Antibody substitutions at a loop of a (2Fe-2S) ferredoxin domain

This site asked an antibody to handle two chemistries side by side. On the target, a (2Fe-2S) ferredoxin domain-containing protein from Carboxylicivirga, a hydrophobic stretch of proline, cysteine and phenylalanine ran into a loop segment of alternating charges. A binder had to cover the first while accommodating the second.

Target sequence: MITSIKYKVQICCGTMCYIMGGAELHLLNESLPSSLKNKVSVEGIPCFGKCDKHEKSHPCVLINGQVLNNASTQKIVNHLLTIEQNDLL

Starting antibody Fv: VH: EVQLVQSGAEVKKPGSSVKVSCKASGGTFRNYLISWVRQAPGQGLEWMGVIFPIADYINYAQKFQGRVTITADESTSTAYMELSSLRSEDTAVYYCARHSDESDPDDRDYWGQGTLVTVSS VL: NFMLTQPHSVSESPGKTVTISCTRSSGNIDEKYVQWYQQRPGSAPTTVIYEDDKRPSGVPDRFSGSIDSSSNSASLTISGLKTEDEADYYCQSQMSGEIRTVFGGGTKLTVL

Structure prediction before any mutation:
Amino acid sequence: MITSIKYKVQICCGTMCYIMGGAELHLLNESLPSSLKNKVSVEGIPCFGKCDKHEKSHPCVLINGQVLNNASTQKIVNHLLTIEQNDLL
Amino acid sequence: EVQLVQSGAEVKKPGSSVKVSCKASGGTFRNYLISWVRQAPGQGLEWMGVIFPIADYINYAQKFQGRVTITADESTSTAYMELSSLRSEDTAVYYCARHSDESDPDDRDYWGQGTLVTVSS
Amino acid sequence: NFMLTQPHSVSESPGKTVTISCTRSSGNIDEKYVQWYQQRPGSAPTTVIYEDDKRPSGVPDRFSGSIDSSSNSASLTISGLKTEDEADYYCQSQMSGEIRTVFGGGTKLTVL
């Protein structure tokens, strides 16, 4: 049993972020590769109005406090895998 | 009605610390970004940092990193800003501000009344 | 990091139009929304423009905001200037990539 969360992914639930594909990001845990399973918490947070303003900047998420614009499931997974690889060094 | 009420004015000696409170009413406290902004006499607005309680997120301006601590108590709907190692140039009015969200149709920020902190020998 | 530079002071006669500039030192002004705040002596700031060019309810339509990408600046324009418009004005924007606010240095508007 693994109880240690390493990555906190917080998805903006604002109207623009929802419309631009943010709703699907709540299913992130179903798309994680095995190396990330049980290491990622996913939650919605209220609109915080801090995405870049252009339409392609939505949806945005916070990953351990860092803002990621134009988020997608694959972009989030790639970002986390990059962090994992760097941590092994 | 959204209201931010801050603690009263303080007079402090150099080298000490000050902790200013900001009690919010209206809405669900943990859902909002709360910033701290100060203004020295005759000077402009200076952002110090922000807390976003639901996200467990805190960020500080680099100028204050290491001297400022921002916290929140969700049970009392109160944010706090503590500034340590006070100097005379820290004399200022300290504001808390709640950032707008989508439920605010005018996208309006709300500001506390300000807390004067005077640092003198 | 970037700075937002405003003129220290501007003055104009009642009934005239004044424009207050807000120039971003690096990166693109168009990257994030710009807000404008009015601050009267002894009071906390209040919003007069949000999202570059929108007015909160209760703010007169003689207040307008605009963005000029070519000069990397935002502007607050007050037409039909009234003596009650005498105040300090601050522009504000956000950093990209983190939650971090940047204020301009402020502009003192005097209505003669």

The structures and binding outcomes described here were predicted computationally, and none was measured. Numbering runs sequentially along each chain. Each step was made on, and compared with, the best design so far, called the parent.

1. Changing heavy-chain phenylalanine 52 to tyrosine and light-chain lysine 32 to arginine brought a large predicted loss. Phe52 had rested against target Phe48, while Lys32 had paired with target Asp52 and hydrogen-bonded to the backbone of target Lys50 and Cys51. The variant could not be placed reliably. The added hydroxyl or the broader guanidinium group may have fitted poorly.

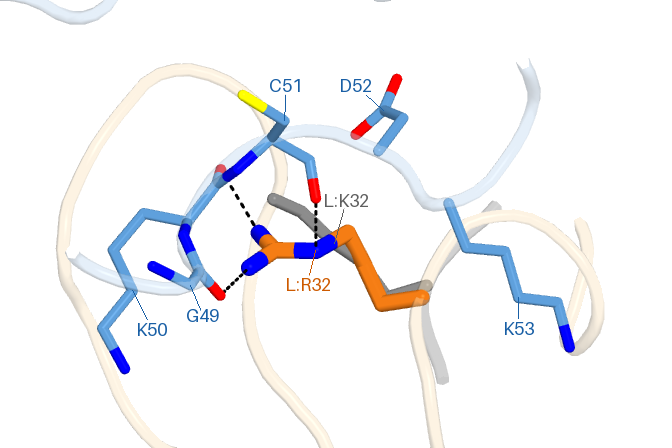
Light-chain lysine 32 to arginine near target Lys50, Cys51 and Asp52, with the old side chain gray, the new one orange and the target blue. These views use one predicted model apiece and draw its polar contacts as dashes; the discussion ignores those that don't recur across predictions.

2. With heavy-chain aspartate 101 to asparagine and light-chain glutamate 31 to valine, predicted binding was stronger, and this became the parent. Glu31 had sat close to the like charge of target Asp52. Valine packed against that residue and kept the backbone hydrogen bond to target Lys53. Heavy-chain residue 101 only grazed target Cys47 before and after, so relief of repulsion seemed the likelier explanation, although neither substitution was tested alone.

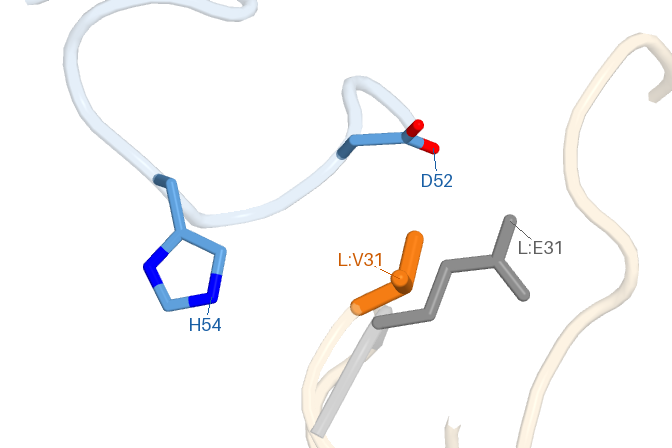
Light-chain glutamate 31 to valine, with target Asp52 and His54.

3. Heavy-chain leucine 33 to glutamate and light-chain lysine 32 to glutamate made predicted binding much weaker. Leu33 had contacted target Phe48 and Lys50, and Lys32 had formed a salt bridge with target Asp52. No dependable complex emerged, plausibly because one new carboxylate would face an aromatic ring and the other an acid.

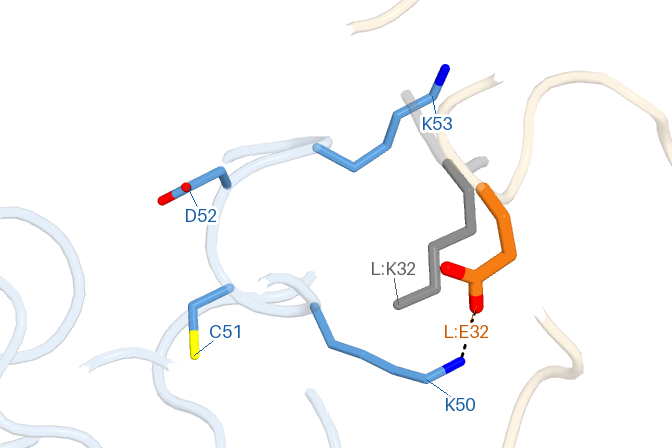
Light-chain lysine 32 to glutamate, beside target Lys50 through Lys53.

4. The modelled interface deteriorated sharply with heavy-chain isoleucine 54 to leucine and light-chain isoleucine 99 to glutamate. Ile54 had lain against target Pro46, and Ile99 against target Phe48 and Lys50. The new arrangement was uncertain, but desolvating a charge beside the phenylalanine may have cost more than the nearby lysine could repay.

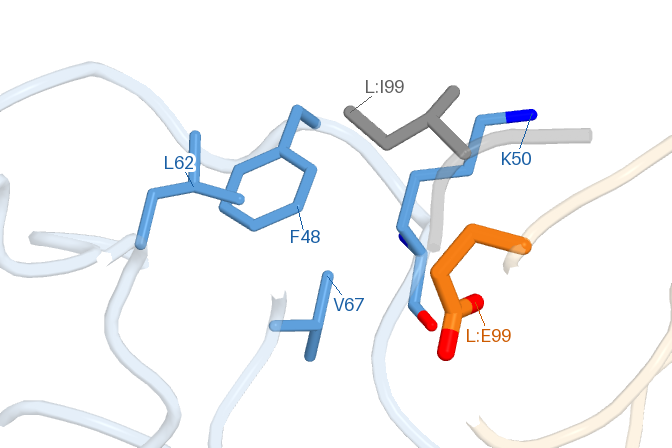
Light-chain isoleucine 99 to glutamate, among target Phe48, Lys50, Leu62 and Val67.

5. Heavy-chain glutamate 102 to histidine and serine 103 to aspartate gave a predicted gain, and both were carried forward. Glu102 had hydrogen-bonded to the side chain and backbone of target Thr15 and touched target Gly14 and Cys47. Asp103 took over the Thr15 and Cys47 contacts, where serine had made nothing lasting, and His102 settled against target Gly49. Moving the acid along by one residue apparently let both positions contribute.

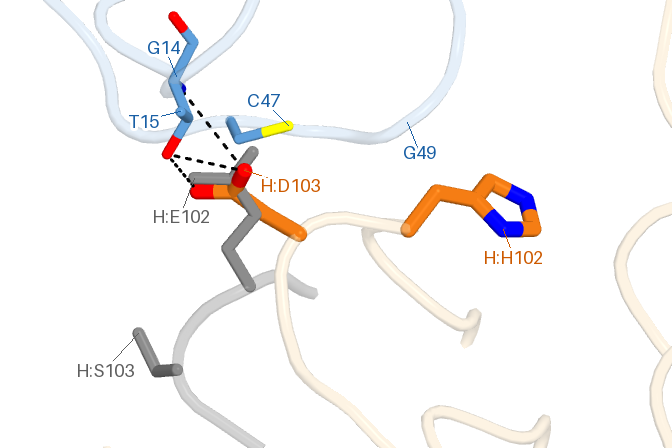
Heavy-chain glutamate 102 to histidine and serine 103 to aspartate near target Thr15, Cys47 and Gly49, with the old binder overlaid on the new pose.

6. A large predicted loss followed heavy-chain leucine 33 to valine and aspartate 103 to tyrosine. The variant had no convincing placement. Valine may have been too short to reach target Phe48 and Lys50, and tyrosine was probably a poor replacement for the compact carboxylate at target Thr15.

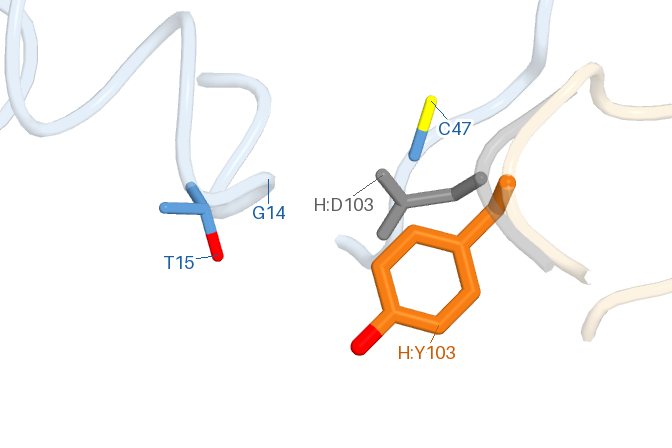
Heavy-chain aspartate 103 to tyrosine, with target Gly14, Thr15 and Cys47.

7. Predicted binding was far weaker after heavy-chain alanine 55 to leucine and light-chain aspartate 30 to glutamine. The Ala55 backbone had hydrogen-bonded to target Gln10, and Asp30 had paired with target Lys53. Crowding at the target strand and loss of the charge pair were both plausible, but there was no trustworthy structure to distinguish them.

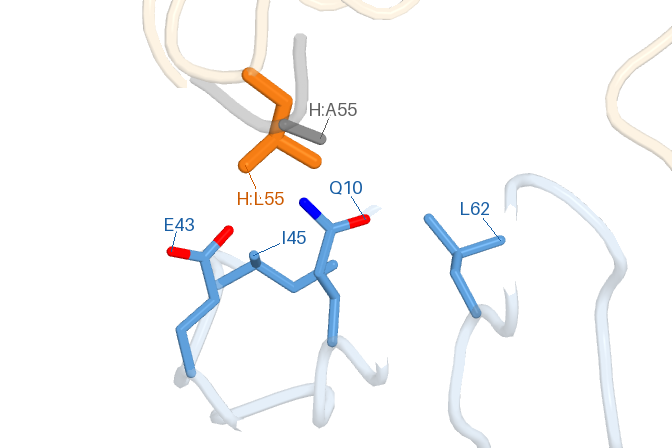
Heavy-chain alanine 55 to leucine, near target Gln10, Ile45 and Leu62.

8. Heavy-chain asparagine 101 to glycine and light-chain tyrosine 33 to methionine produced a predicted loss. In this parent, Asn101 lay against target Phe48 and shared a backbone hydrogen bond with target Gly49. Glycine merely brushed that segment, and heavy-chain Asp103 lost its packing with target Cys47. Methionine preserved the tyrosine's contact with target Lys53, so a loosened heavy-chain loop was the more apparent, though unproven, cause.

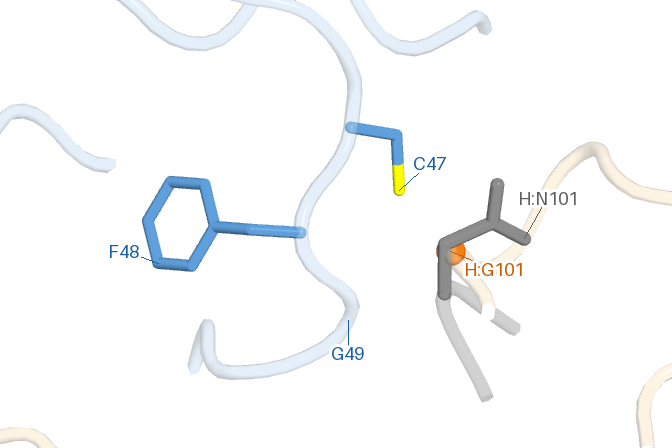
Heavy-chain asparagine 101 to glycine, beside target Cys47, Phe48 and Gly49.

9. With heavy-chain isoleucine 54 to arginine and light-chain valine 31 to glutamate, the modelled interface deteriorated. Arginine still touched target Pro46, and light-chain Lys32 gained contact with target Cys51, but Glu31 again put negative charge near target Asp52. This agreed with the repulsion inferred in step 2, without excluding a cost from the arginine.

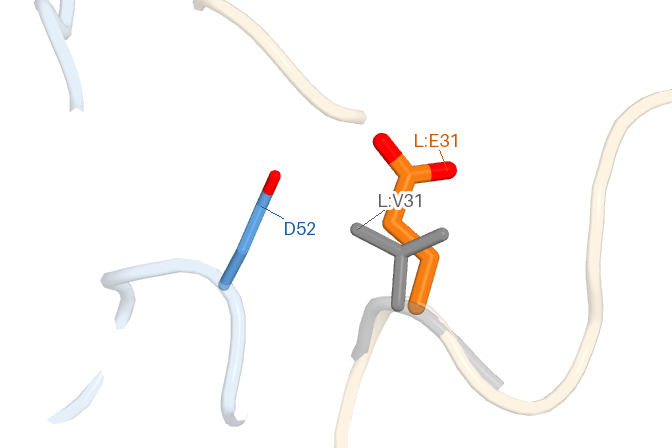
Light-chain valine 31 to glutamate, next to target Asp52.

10. Heavy-chain aspartate 103 to serine and light-chain glutamine 94 to aspartate left predicted binding essentially unchanged, and the parent was retained. Serine gave up the contacts with target Thr15 and Cys47. Asp94 kept the glutamine's packing against target Lys50 and added a salt bridge, while light-chain Ile99 lost touch with that lysine. The changes may have cancelled, or each may have mattered little.

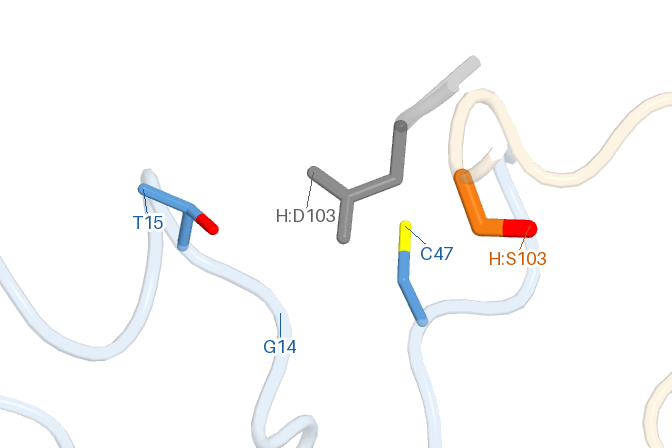
Heavy-chain aspartate 103 to serine, with target Gly14, Thr15 and Cys47.

11. Changing heavy-chain leucine 33 to tyrosine and asparagine 101 to methionine caused a large predicted loss. Both original residues had bordered target Phe48. The variant's position was unresolved, but the space around that ring may have been too tight for larger side chains.

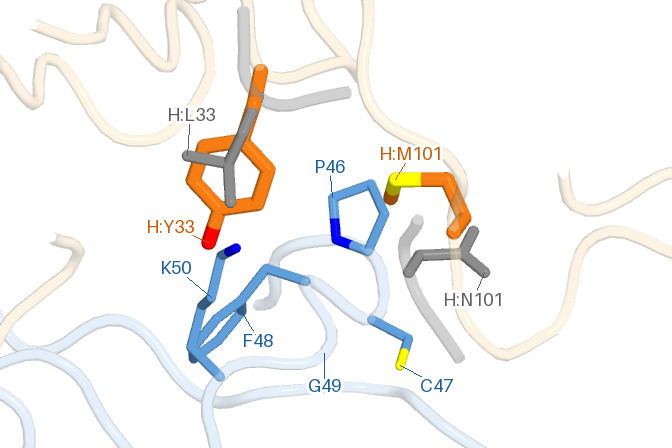
Heavy-chain leucine 33 to tyrosine and asparagine 101 to methionine, around target Pro46 through Lys50.

12. Light-chain glutamate 98 to threonine and isoleucine 99 to aspartate left predicted binding much weaker. Glu98 had only skimmed target Val67, whereas Ile99 had packed against target Phe48 and Lys50. As in step 4, an acid at position 99 came with no reliable complex, suggesting a need for a nonpolar side chain there.

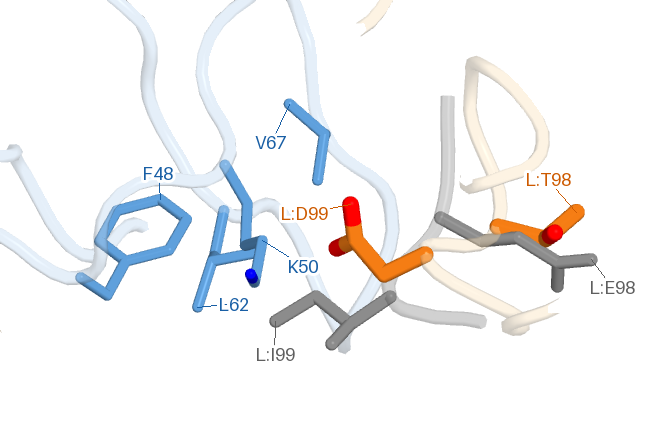
Light-chain glutamate 98 to threonine and isoleucine 99 to aspartate, overlaid on the earlier design's pose near target Phe48, Lys50 and Val67.

13. The modelled interface deteriorated with light-chain serine 96 to threonine and glycine 97 to isoleucine. Threonine lost the serine's hydrogen bond to target Asp52, although Ile97 kept the backbone bond to target Val67. Light-chain Val31 also lost its packing with target Asp52, while light-chain Ile99 reached target Leu62. The added branching may have shifted the fit around the aspartate.

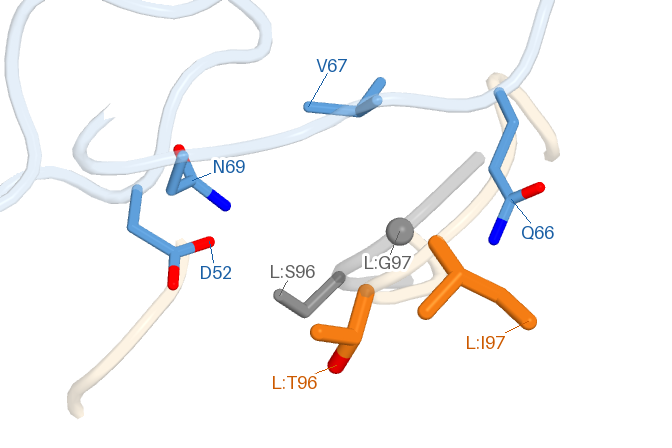
Light-chain serine 96 to threonine and glycine 97 to isoleucine, with target Asp52, Val67 and Asn69.

14. Light-chain asparagine 28 to serine and glutamate 98 to isoleucine improved the modelled interface, giving a new parent. Position 28 had no persistent target contact in either form. Ile98 lightly touched target Gly65 and Val67, where glutamate had grazed only Val67. These contacts did not explain the gain.

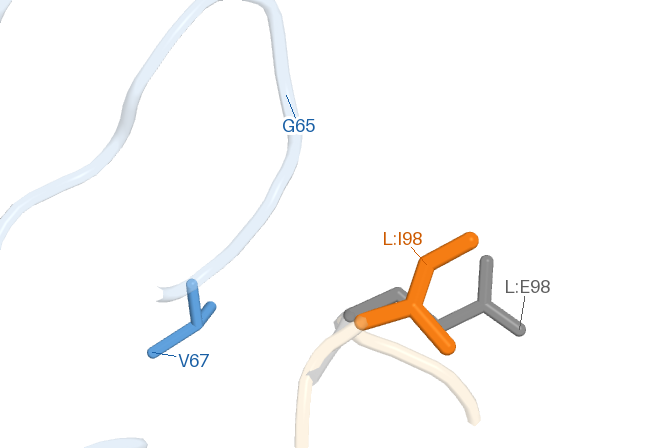
Light-chain glutamate 98 to isoleucine, near target Gly65 and Val67.

15. Heavy-chain phenylalanine 52 to tyrosine and light-chain isoleucine 98 to glutamate brought a large predicted loss. Tyrosine stayed against target Phe48 and added hydrogen bonds to the backbone of target Pro46 and Cys47, while Glu98 remained peripheral. Heavy-chain Ala55 and Asp56 gained contacts with target Ile45 and Lys8, respectively. However, heavy-chain His99 let go of target Lys50, and heavy-chain Asn101 lost its backbone bond to target Gly49. One heavy-chain loop seemed to gain contacts at another's expense.

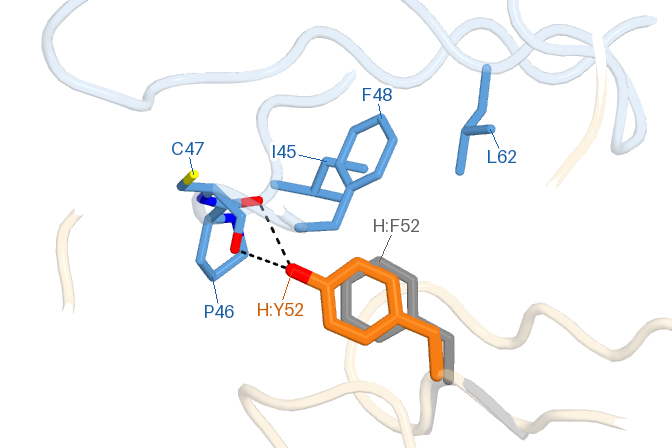
Heavy-chain phenylalanine 52 to tyrosine, with target Pro46, Cys47 and Phe48.

16. With heavy-chain phenylalanine 52 to tyrosine and asparagine 101 to aspartate, predicted binding was far weaker. Tyrosine touched target Leu62 as well as Phe48, but Asp101 lost the asparagine's hold on target Phe48 and Gly49. Heavy-chain Ile54 moved from target Pro46 to Gln10 and Ile45, and heavy-chain Ala55 lost its backbone bonds, although neighboring Asp56 paired with target Lys8. Every Tyr52 variant had fared badly, which cast suspicion on the hydroxyl, though each carried a second substitution.

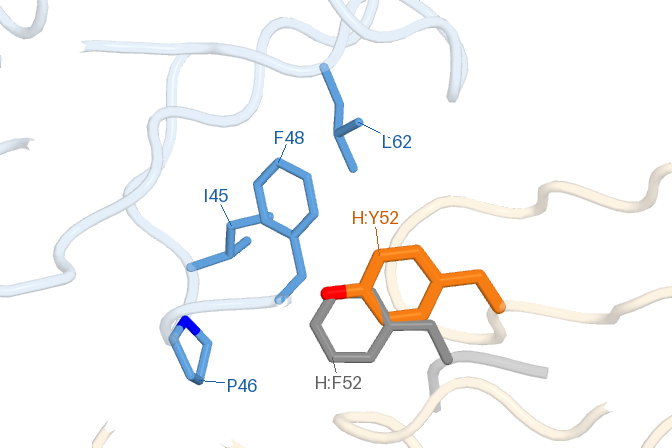
Heavy-chain phenylalanine 52 to tyrosine, among target Ile45, Pro46, Phe48 and Leu62.

The best design came from step 14, and its predicted binding was much stronger than that of the starting antibody, with a confidently modelled interface. It carried heavy-chain Asn101, His102 and Asp103 and light-chain Ser28, Val31 and Ile98.

Final antibody Fv: VH: EVQLVQSGAEVKKPGSSVKVSCKASGGTFRNYLISWVRQAPGQGLEWMGVIFPIADYINYAQKFQGRVTITADESTSTAYMELSSLRSEDTAVYYCARHSNHDDPDDRDYWGQGTLVTVSS VL: NFMLTQPHSVSESPGKTVTISCTRSSGSIDVKYVQWYQQRPGSAPTTVIYEDDKRPSGVPDRFSGSIDSSSNSASLTISGLKTEDEADYYCQSQMSGIIRTVFGGGTKLTVL

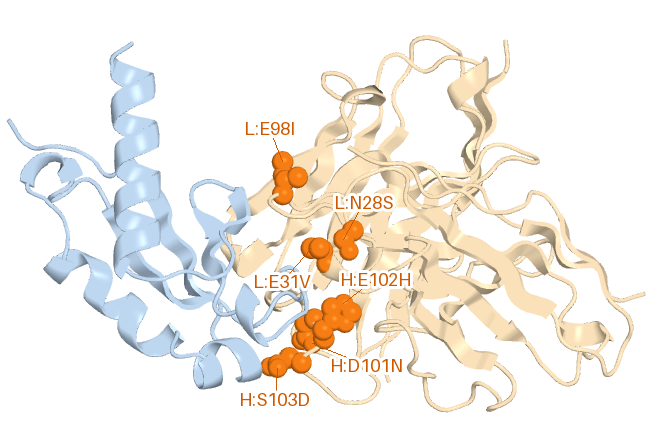
The whole final complex, with the target pale blue, the binder pale orange and the side chains that differ from the start as orange spheres.

Because substitutions came in pairs, preferences at single positions remained inferences. The predictions favored a snug nonpolar surround for target Phe48, made of heavy-chain Leu33 and Phe52 and light-chain Ile99, with heavy-chain Ile54 on target Pro46. Alongside it, they favored heavy-chain Asn101 and His102 against target Gly49. Heavy-chain Asp103 suited target Thr15, although it was dispensable when light-chain residue 94 was aspartate.

At the charged segment, the favored designs presented light-chain Lys32, Ser96 and neutral Val31 to target Asp52, and light-chain Asp30 and Asp52 to target Lys53. The predictions argued against acids at light-chain positions 31, 32 and 99, tyrosine at heavy-chain 52, changes of size or charge at heavy-chain 33 and 101, and extra bulk at heavy-chain 55 or light-chain 96 and 97.